# Reading a minibinder interface, edit by edit

The starting design is a helical minibinder of 88 residues. Its target is a DUF4351 domain-containing protein from Nostocaceae, and the sequence used may be a single domain of it.

Target sequence: MEFVTSWQEEGAEAERRKVISGLLKLRFGNLDAELEAIIPQLMQLSREEYLGLLLQADREELLSRFQR

Starting design: SIEEIAREFKEFLDNSPAVPRFFKSLARDLAEEAERLRREGGSEAEVRFLRRLIENLGKLVEKFLELNGVPAEERRRIIERIDEIKAQ

The two are predicted to dock like this:
């Protein structure tokens, strides 16, 4: 098990957030409040799950998956 | 193999200065997932899905470069490489 500090974890999370945000903006235009609200949930998914959602799913699929 | 396709795509984007870091990060993630599937024995469905994700990433790179006015000469080389990968 690798040593992971909170600083290193925060850096990796910040990078992942930038990736997710950038893709959502590119695919759907503006990053409106509905899309911003699901970013934390997207960050909690496994790599396979979030990559498929970011690279293939439509806006409606993303929002319906994470609406509560 | 999906590992070779993903690794070659990642290396191509890494060597492309016009491509933003977030695309390079996605390509790295896809290459790492492909390597994991090879090591752990991924299913045919998992391999096909990952190949589709690589193709979709390539399409997004193409769209990004066009929207941001990257010169046609630079875009042509990148677009040709992505098309070659997709044709496999």
């Amino acid at each position: 098990m690798e040593f992971v500090t909170s600083w290193q974890e925060e850096g990796a999370e910040a990078e992942r957030r930038k990736v997710i945000s950038g893709l959502l903006k590119l695919r759907f235009g503006n990053l409106d409040a509905e899309l911003e609200a699901i970013i934390p949930q997207l960050m909690q998914l496994s790599r396979e799950e979030y990559l498929g959602l970011l690279l293939q799913a439509d806006r409606e699929e993303l929002l319906s998956r994470f609406q509560r | 193999s999906i590992e070779e396709i993903a690794r070659e795509f990642k290396e191509f984007l890494d060597n492309s200065p016009a491509v933003p870091r977030f695309f390079k990060s996605l390509a790295r993630d896809l290459a790492e997932e492909a390597e994991r599937l090879r090591r752990e024995g991924g299913s045919e469905a998992e391999v096909r899905f990952l190949r589709r994700l690589i193709e979709n990433l390539g399409k997004l790179v193409e769209k990004f470069l066009e929207l941001n006015g990257v010169p046609a000469e630079e875009r042509r080389r990148i677009i040709e490489r992505i098309d070659e990968i997709k044709a496999q």

All structures and outcomes here are computed predictions, and none has been tested experimentally.

The binder lays helices 2 and 3 across a helical surface of the target. Binder residues including Phe22, Leu26, Leu30, Leu53 and Leu60 cover a hydrophobic patch formed by target Val19, Leu23, Leu26, Leu51 and Leu55. At the rim, binder Arg21 forms a salt bridge with target Glu15, while binder Asp29 and Glu32 pair with target Arg47.

Each candidate is made from the baseline, meaning the best design so far, and is compared with it.

## 1. F23L

Binder Phe23, on helix 2, rests against target Leu26. With leucine in its place, predicted binding is improved, and the edit is carried forward.

The leucine keeps that contact, and neighbouring binder Phe22 now reaches target Leu23 and Leu26. The smaller side chain may give the adjacent ring room to settle onto the patch.

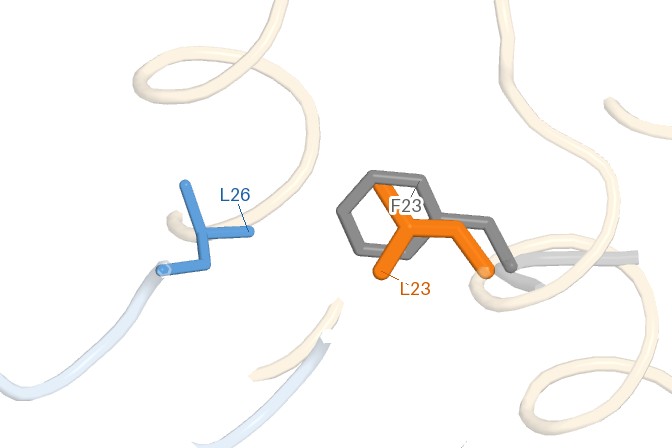
F23L beside target Leu26, with the old side chain in gray, the new one in orange and the target residue in blue. The close-ups each come from a single predicted structure, whose polar contacts are dashed; the text counts only contacts that most of the models share.

## 2. L53F

On helix 3, binder Leu53 fits against target Leu51, Gly52 and Leu55. The phenylalanine candidate ranks far worse, so leucine stays.

No reliable bound arrangement is predicted. Glycine lets a partner helix approach closely, and a rigid ring is probably too bulky for the space over target Gly52.

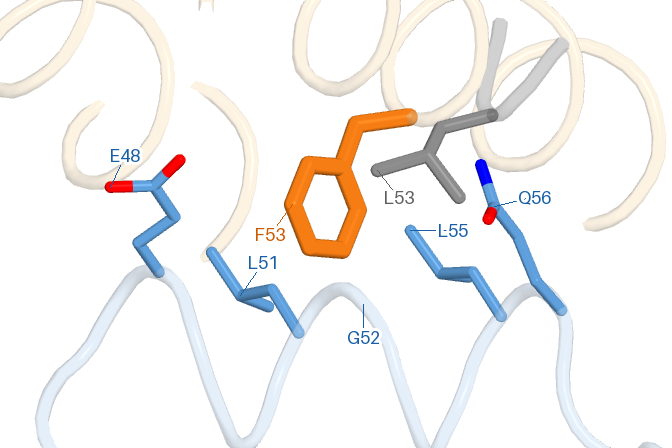
L53F with target Glu48, Leu51, Gly52, Leu55 and Gln56.

## 3. K63V

Binder Lys63, on helix 3, lies against target Leu26 and hydrogen-bonds to its backbone. Valine here is predicted to be strongly deleterious and is not kept.

The binder can no longer be placed with confidence. Valine is short and has no side-chain donor, so the loss of the hydrogen bond is a likely cause.

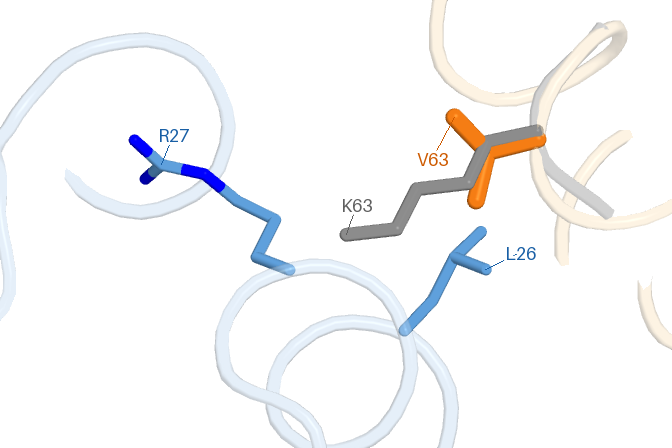
K63V laid onto the earlier design's pose, near target Leu26 and Arg27.

## 4. F64I

Binder Phe64, on helix 3, also touches target Leu26. Predicted affinity is lower with isoleucine, and the baseline stands.

Isoleucine still meets target Leu26, but binder Leu23 loses its contact with that residue. The larger ring may help hold this hydrophobic cluster together.

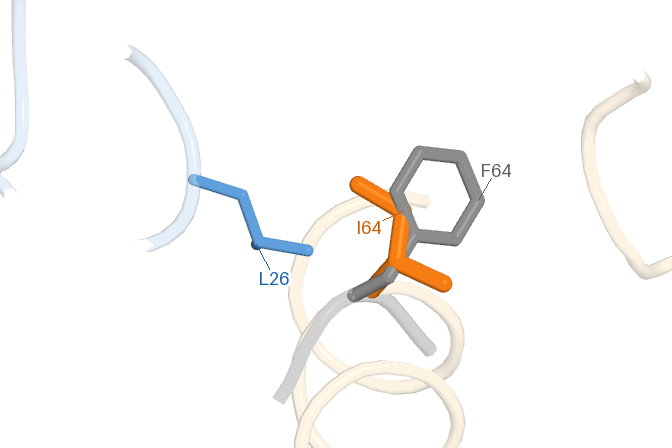
F64I next to target Leu26.

## 5. K63M

Methionine replaces binder Lys63, the hydrogen-bond donor to the backbone of target Leu26. Predicted binding is greatly reduced, and lysine is retained.

The modelled complex is too uncertain to read contacts from. Methionine approximates lysine's length and flexibility but lacks its polar tip, which suggests that reach and nonpolar contact are not enough.

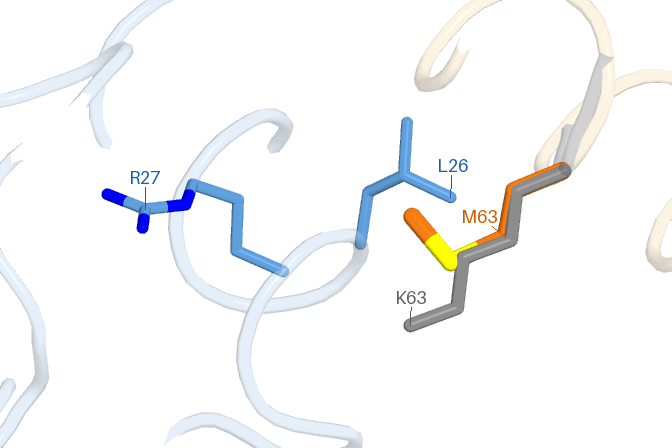
K63M overlaid on the earlier design's pose, with target Leu26 and Arg27.

## 6. K63I

This edit puts isoleucine where binder Lys63 meets target Leu26 and its backbone. The candidate ranks far worse and is set aside.

Again, no dependable placement emerges. A hydrocarbon side chain would cover a backbone carbonyl without offering it a partner, a plausible cost shared with valine and methionine.

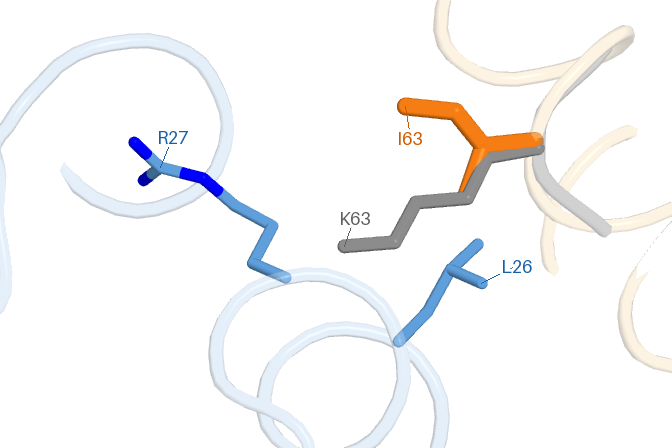
K63I placed on the earlier design's pose, beside target Leu26 and Arg27.

## 7. R52Y

Binder Arg52, on helix 3, leans on target Gln56. With tyrosine, predicted affinity is much lower, so the edit is dropped.

The prediction gives no trustworthy interface, and arginine's modest contact does not explain so large an effect. The difficulty may lie in accommodating a stiff aromatic ring.

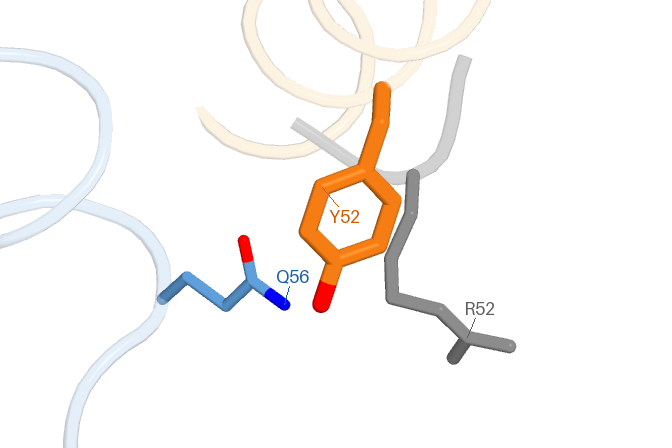
R52Y beside target Gln56.

## 8. L26I

The binder's own Leu26, on helix 2, contacts target Val19 and Leu23. Changing it to isoleucine is predicted to be beneficial, and this candidate becomes the baseline.

Isoleucine keeps those partners and adds target Leu51 and Leu55. The two side chains are isomers, so the gain probably comes from shape: branching nearer the backbone seems to let this residue bridge both sides of the patch.

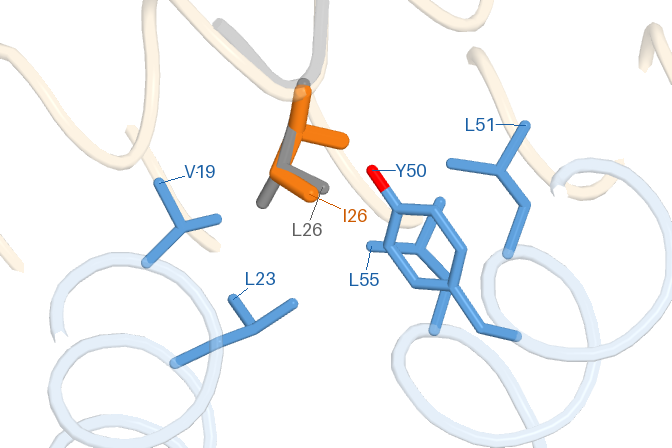
L26I among target Val19, Leu23, Tyr50, Leu51 and Leu55.

## 9. N56L

Binder Asn56, on helix 3, hydrogen-bonds to the backbone of target Leu55. Leucine sharply reduces predicted binding and is not carried forward.

How this variant would sit is unresolved. Leucine resembles asparagine in size but its side chain cannot hydrogen-bond, so the position appears to need polarity even though it borders hydrophobic residues.

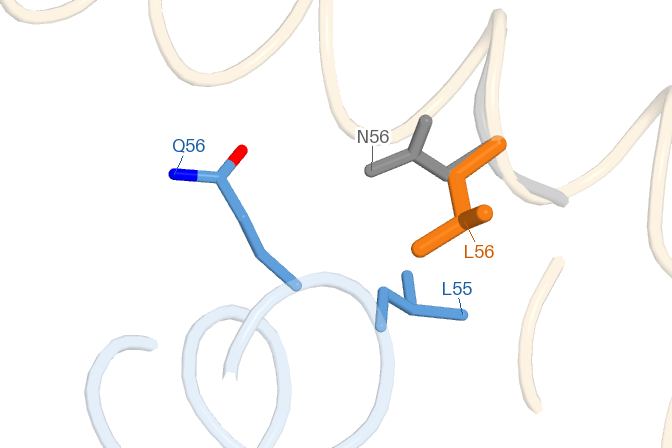
N56L laid onto the earlier design's pose, with target Leu55 and Gln56.

## 10. L60F

Binder Leu60, on helix 3, sits against target Leu26 and Arg27. The candidate with phenylalanine ranks better and takes over as the baseline.

The ring touches target Leu23, Arg27 and Leu55, probably filling the space between them more fully. Elsewhere, binder Ser25 regains a hydrogen bond to target Glu15 that the starting design also has, while binder Ile26 loses contact with target Leu51.

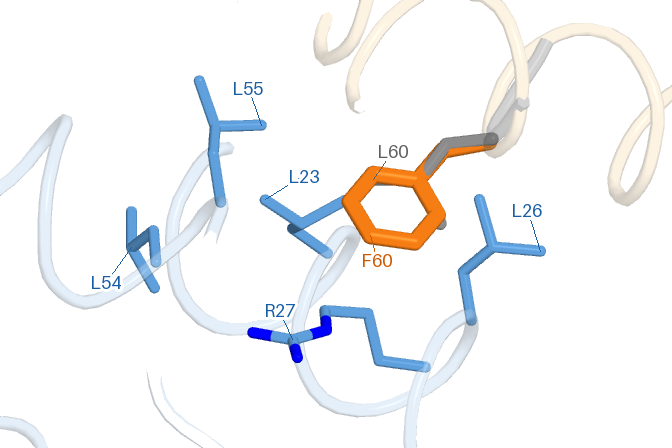
L60F among target Leu23, Leu26, Arg27, Leu54 and Leu55.

## 11. N56S

In this baseline, binder Asn56 both touches target Leu55 and bonds to its backbone. With serine, predicted binding is essentially unchanged, and asparagine stays.

Serine hydrogen-bonds to target Gln56 instead. Binder Leu57 loses contact with target Leu55, while binder Glu33 comes against target Arg47. Set beside the leucine result, this suggests that a polar side chain matters more than its exact partner.

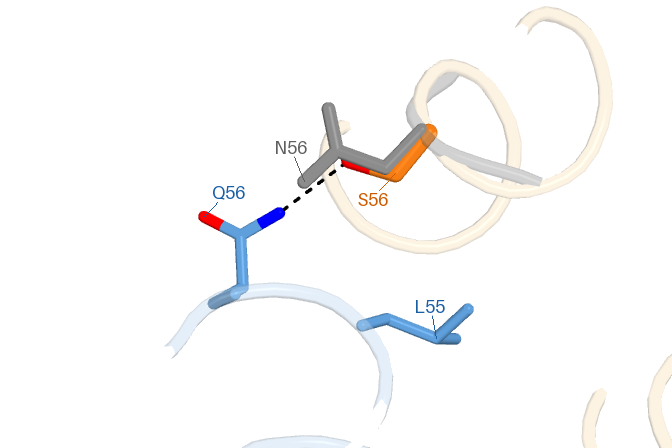
N56S near target Leu55 and Gln56.

## 12. E32A

Binder Glu32, on helix 2, forms a salt bridge with target Arg47. Trimming it to alanine is predicted to be about neutral, leaving the baseline as it is.

Alanine still touches target Arg47, and binder Arg21 recovers its salt bridge with target Glu15. That may compensate, or the lost pair may contribute little, as is common for charges exposed to water.

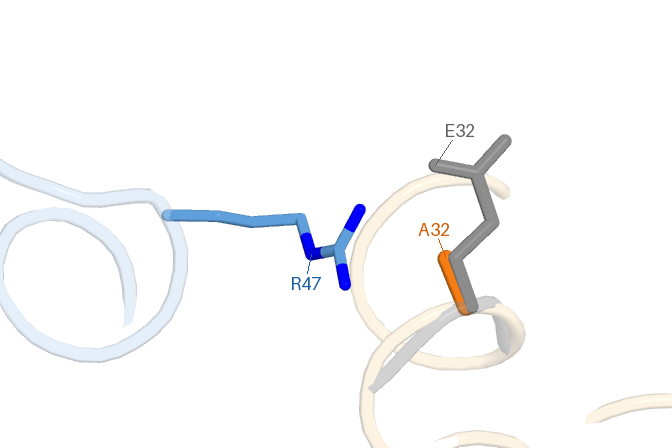
E32A beside target Arg47.

## 13. F60S+K63R

Two helix 3 residues change together. Binder Phe60 contacts target Leu23, Arg27 and Leu55, and binder Lys63 bonds to the backbone of target Leu26 and Arg27. Predicted affinity is lower, and neither edit is kept.

Serine only grazes target Leu23, Leu26 and Arg27. Arginine keeps the contact and backbone bond with target Leu26, but not the bond to Arg27. Losing the ring is a plausible cause, although this candidate cannot separate the two edits.

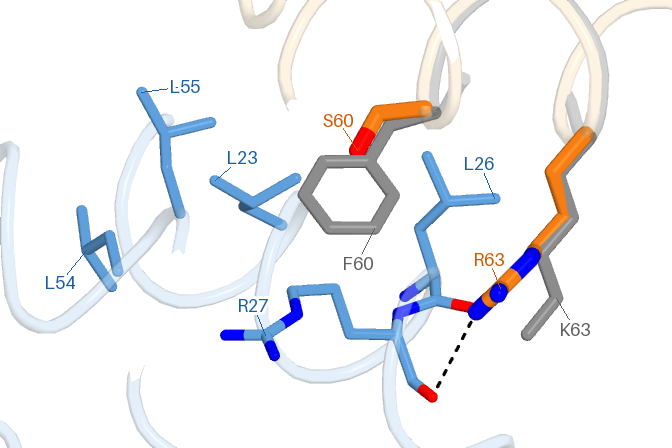
F60S+K63R with target Leu23, Leu26, Arg27, Leu54 and Leu55.

## 14. E32R+R52G

Binder Glu32 pairs with target Arg47, while binder Arg52 now only brushes target Gln56. With arginine and glycine in their respective places, the candidate ranks about level with the baseline and does not replace it.

Binder Arg32 lies against target Arg47 despite their like charges. The glycine makes no lasting contact, and binder Phe49 picks up target Gln56. Neither original side chain seems essential, though opposing effects could cancel.

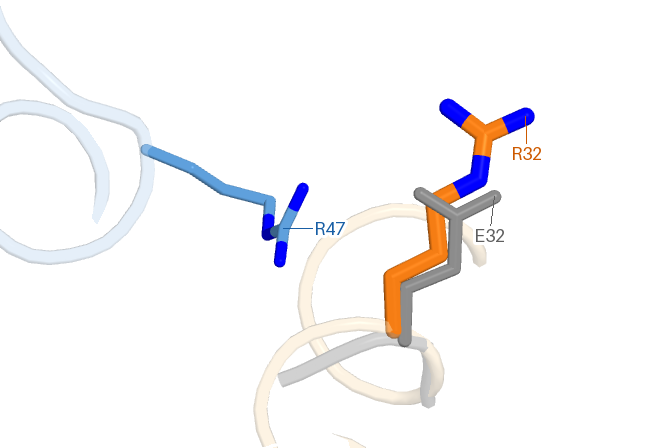
E32R next to target Arg47.

## 15. S25V+K86V

Binder Ser25, on helix 2, hydrogen-bonds to target Glu15, whereas binder Lys86, on helix 4, has no persistent target contact. When both become valine, predicted binding is improved, and both edits enter the baseline.

Binder Val25 rests on target Glu15 and Val19, while binder Val86 stays out of the interface. Binder Arg21 gains the salt bridge with target Glu15, and binder Glu33 meets target Arg47. Wider nonpolar coverage at position 25 could explain the gain, but neither edit is tested alone.

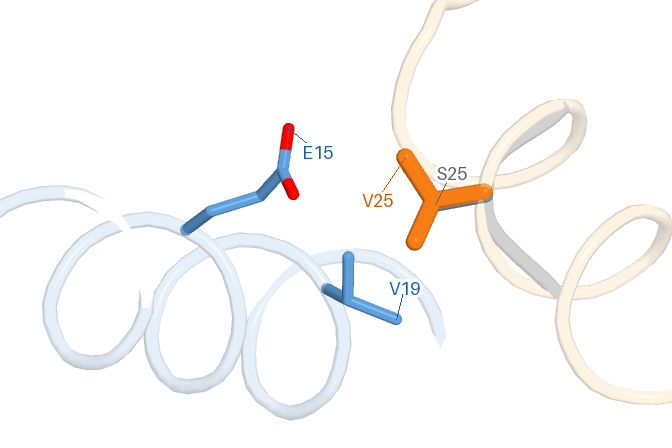
S25V beside target Glu15 and Val19.

## 16. K63Q

Glutamine replaces binder Lys63, which bonds to the backbone of target Leu26 and Arg27. Predicted affinity is about the same, so lysine remains.

Glutamine still touches target Leu26 and bonds to its backbone. Since it is uncharged, the feature missing from valine, methionine and isoleucine is probably a hydrogen-bond donor, with the positive charge dispensable.

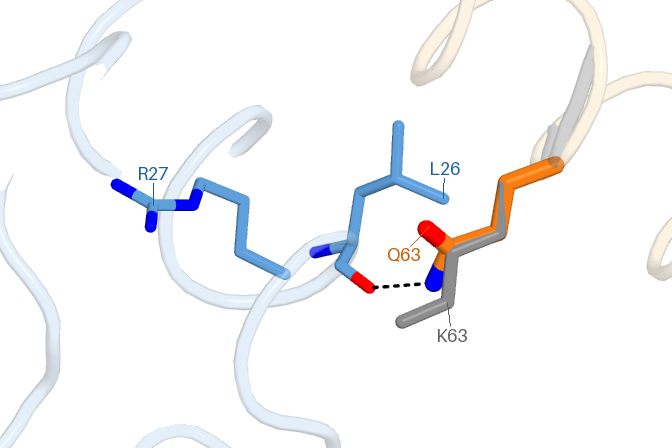
K63Q near target Leu26 and Arg27.

## 17. F22Y

Binder Phe22, on helix 2, spreads over target Val19, Gly22, Leu23 and Leu26. Tyrosine is predicted to be roughly neutral and is not adopted.

Its ring keeps these contacts except the one with target Leu26. The shared aromatic face likely does most of the work, and the hydroxyl brings no evident benefit.

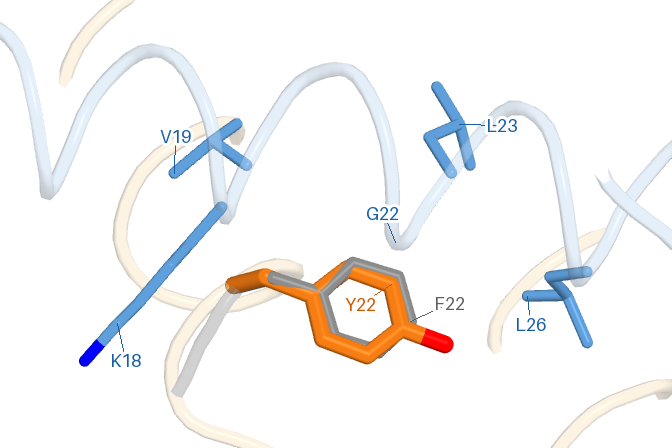
F22Y with target Lys18, Val19, Gly22, Leu23 and Leu26.

## The final design and what the target wants

The best design overall is candidate 15, which carries F23L+S25V+L26I+L60F+K86V. It ranks far better than the start, and its interface is predicted with confidence.

Final sequence: SIEEIAREFKEFLDNSPAVPRFLKVIARDLAEEAERLRREGGSEAEVRFLRRLIENLGKFVEKFLELNGVPAEERRRIIERIDEIVAQ

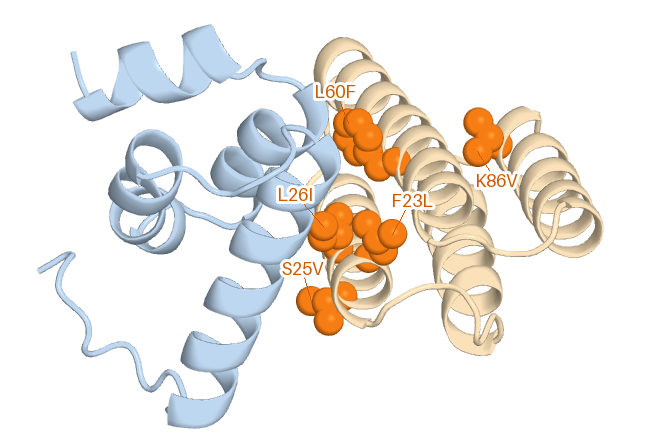
The final complex, with the target in pale blue, the binder in pale orange and the side chains that differ from the start as orange spheres.

The predictions favor a closely fitted hydrophobic face over target Val19, Leu23, Leu26, Leu51 and Leu55. On the binder, that means an aromatic ring at 22, leucine at 23, isoleucine at 26, leucine at 53 and phenylalanine at 60 and 64. Binder Leu30, Phe49 and Leu57 complete the face but are never varied. Valine at 25 extends it, with support only in combination with K86V.

Beside this face, the predictions favor hydrogen-bonding side chains: asparagine or serine at binder position 56, and a long donor such as lysine or glutamine at 63 to reach the backbone of target Leu26. The charged rim around target Glu15, Arg47 and Glu48 looks more forgiving, at least at binder position 32.

The changes to avoid, on these predictions, are nonpolar side chains at binder positions 56 and 63, aromatic bulk at 52 and 53, and smaller replacements for the rings at 60 and 64.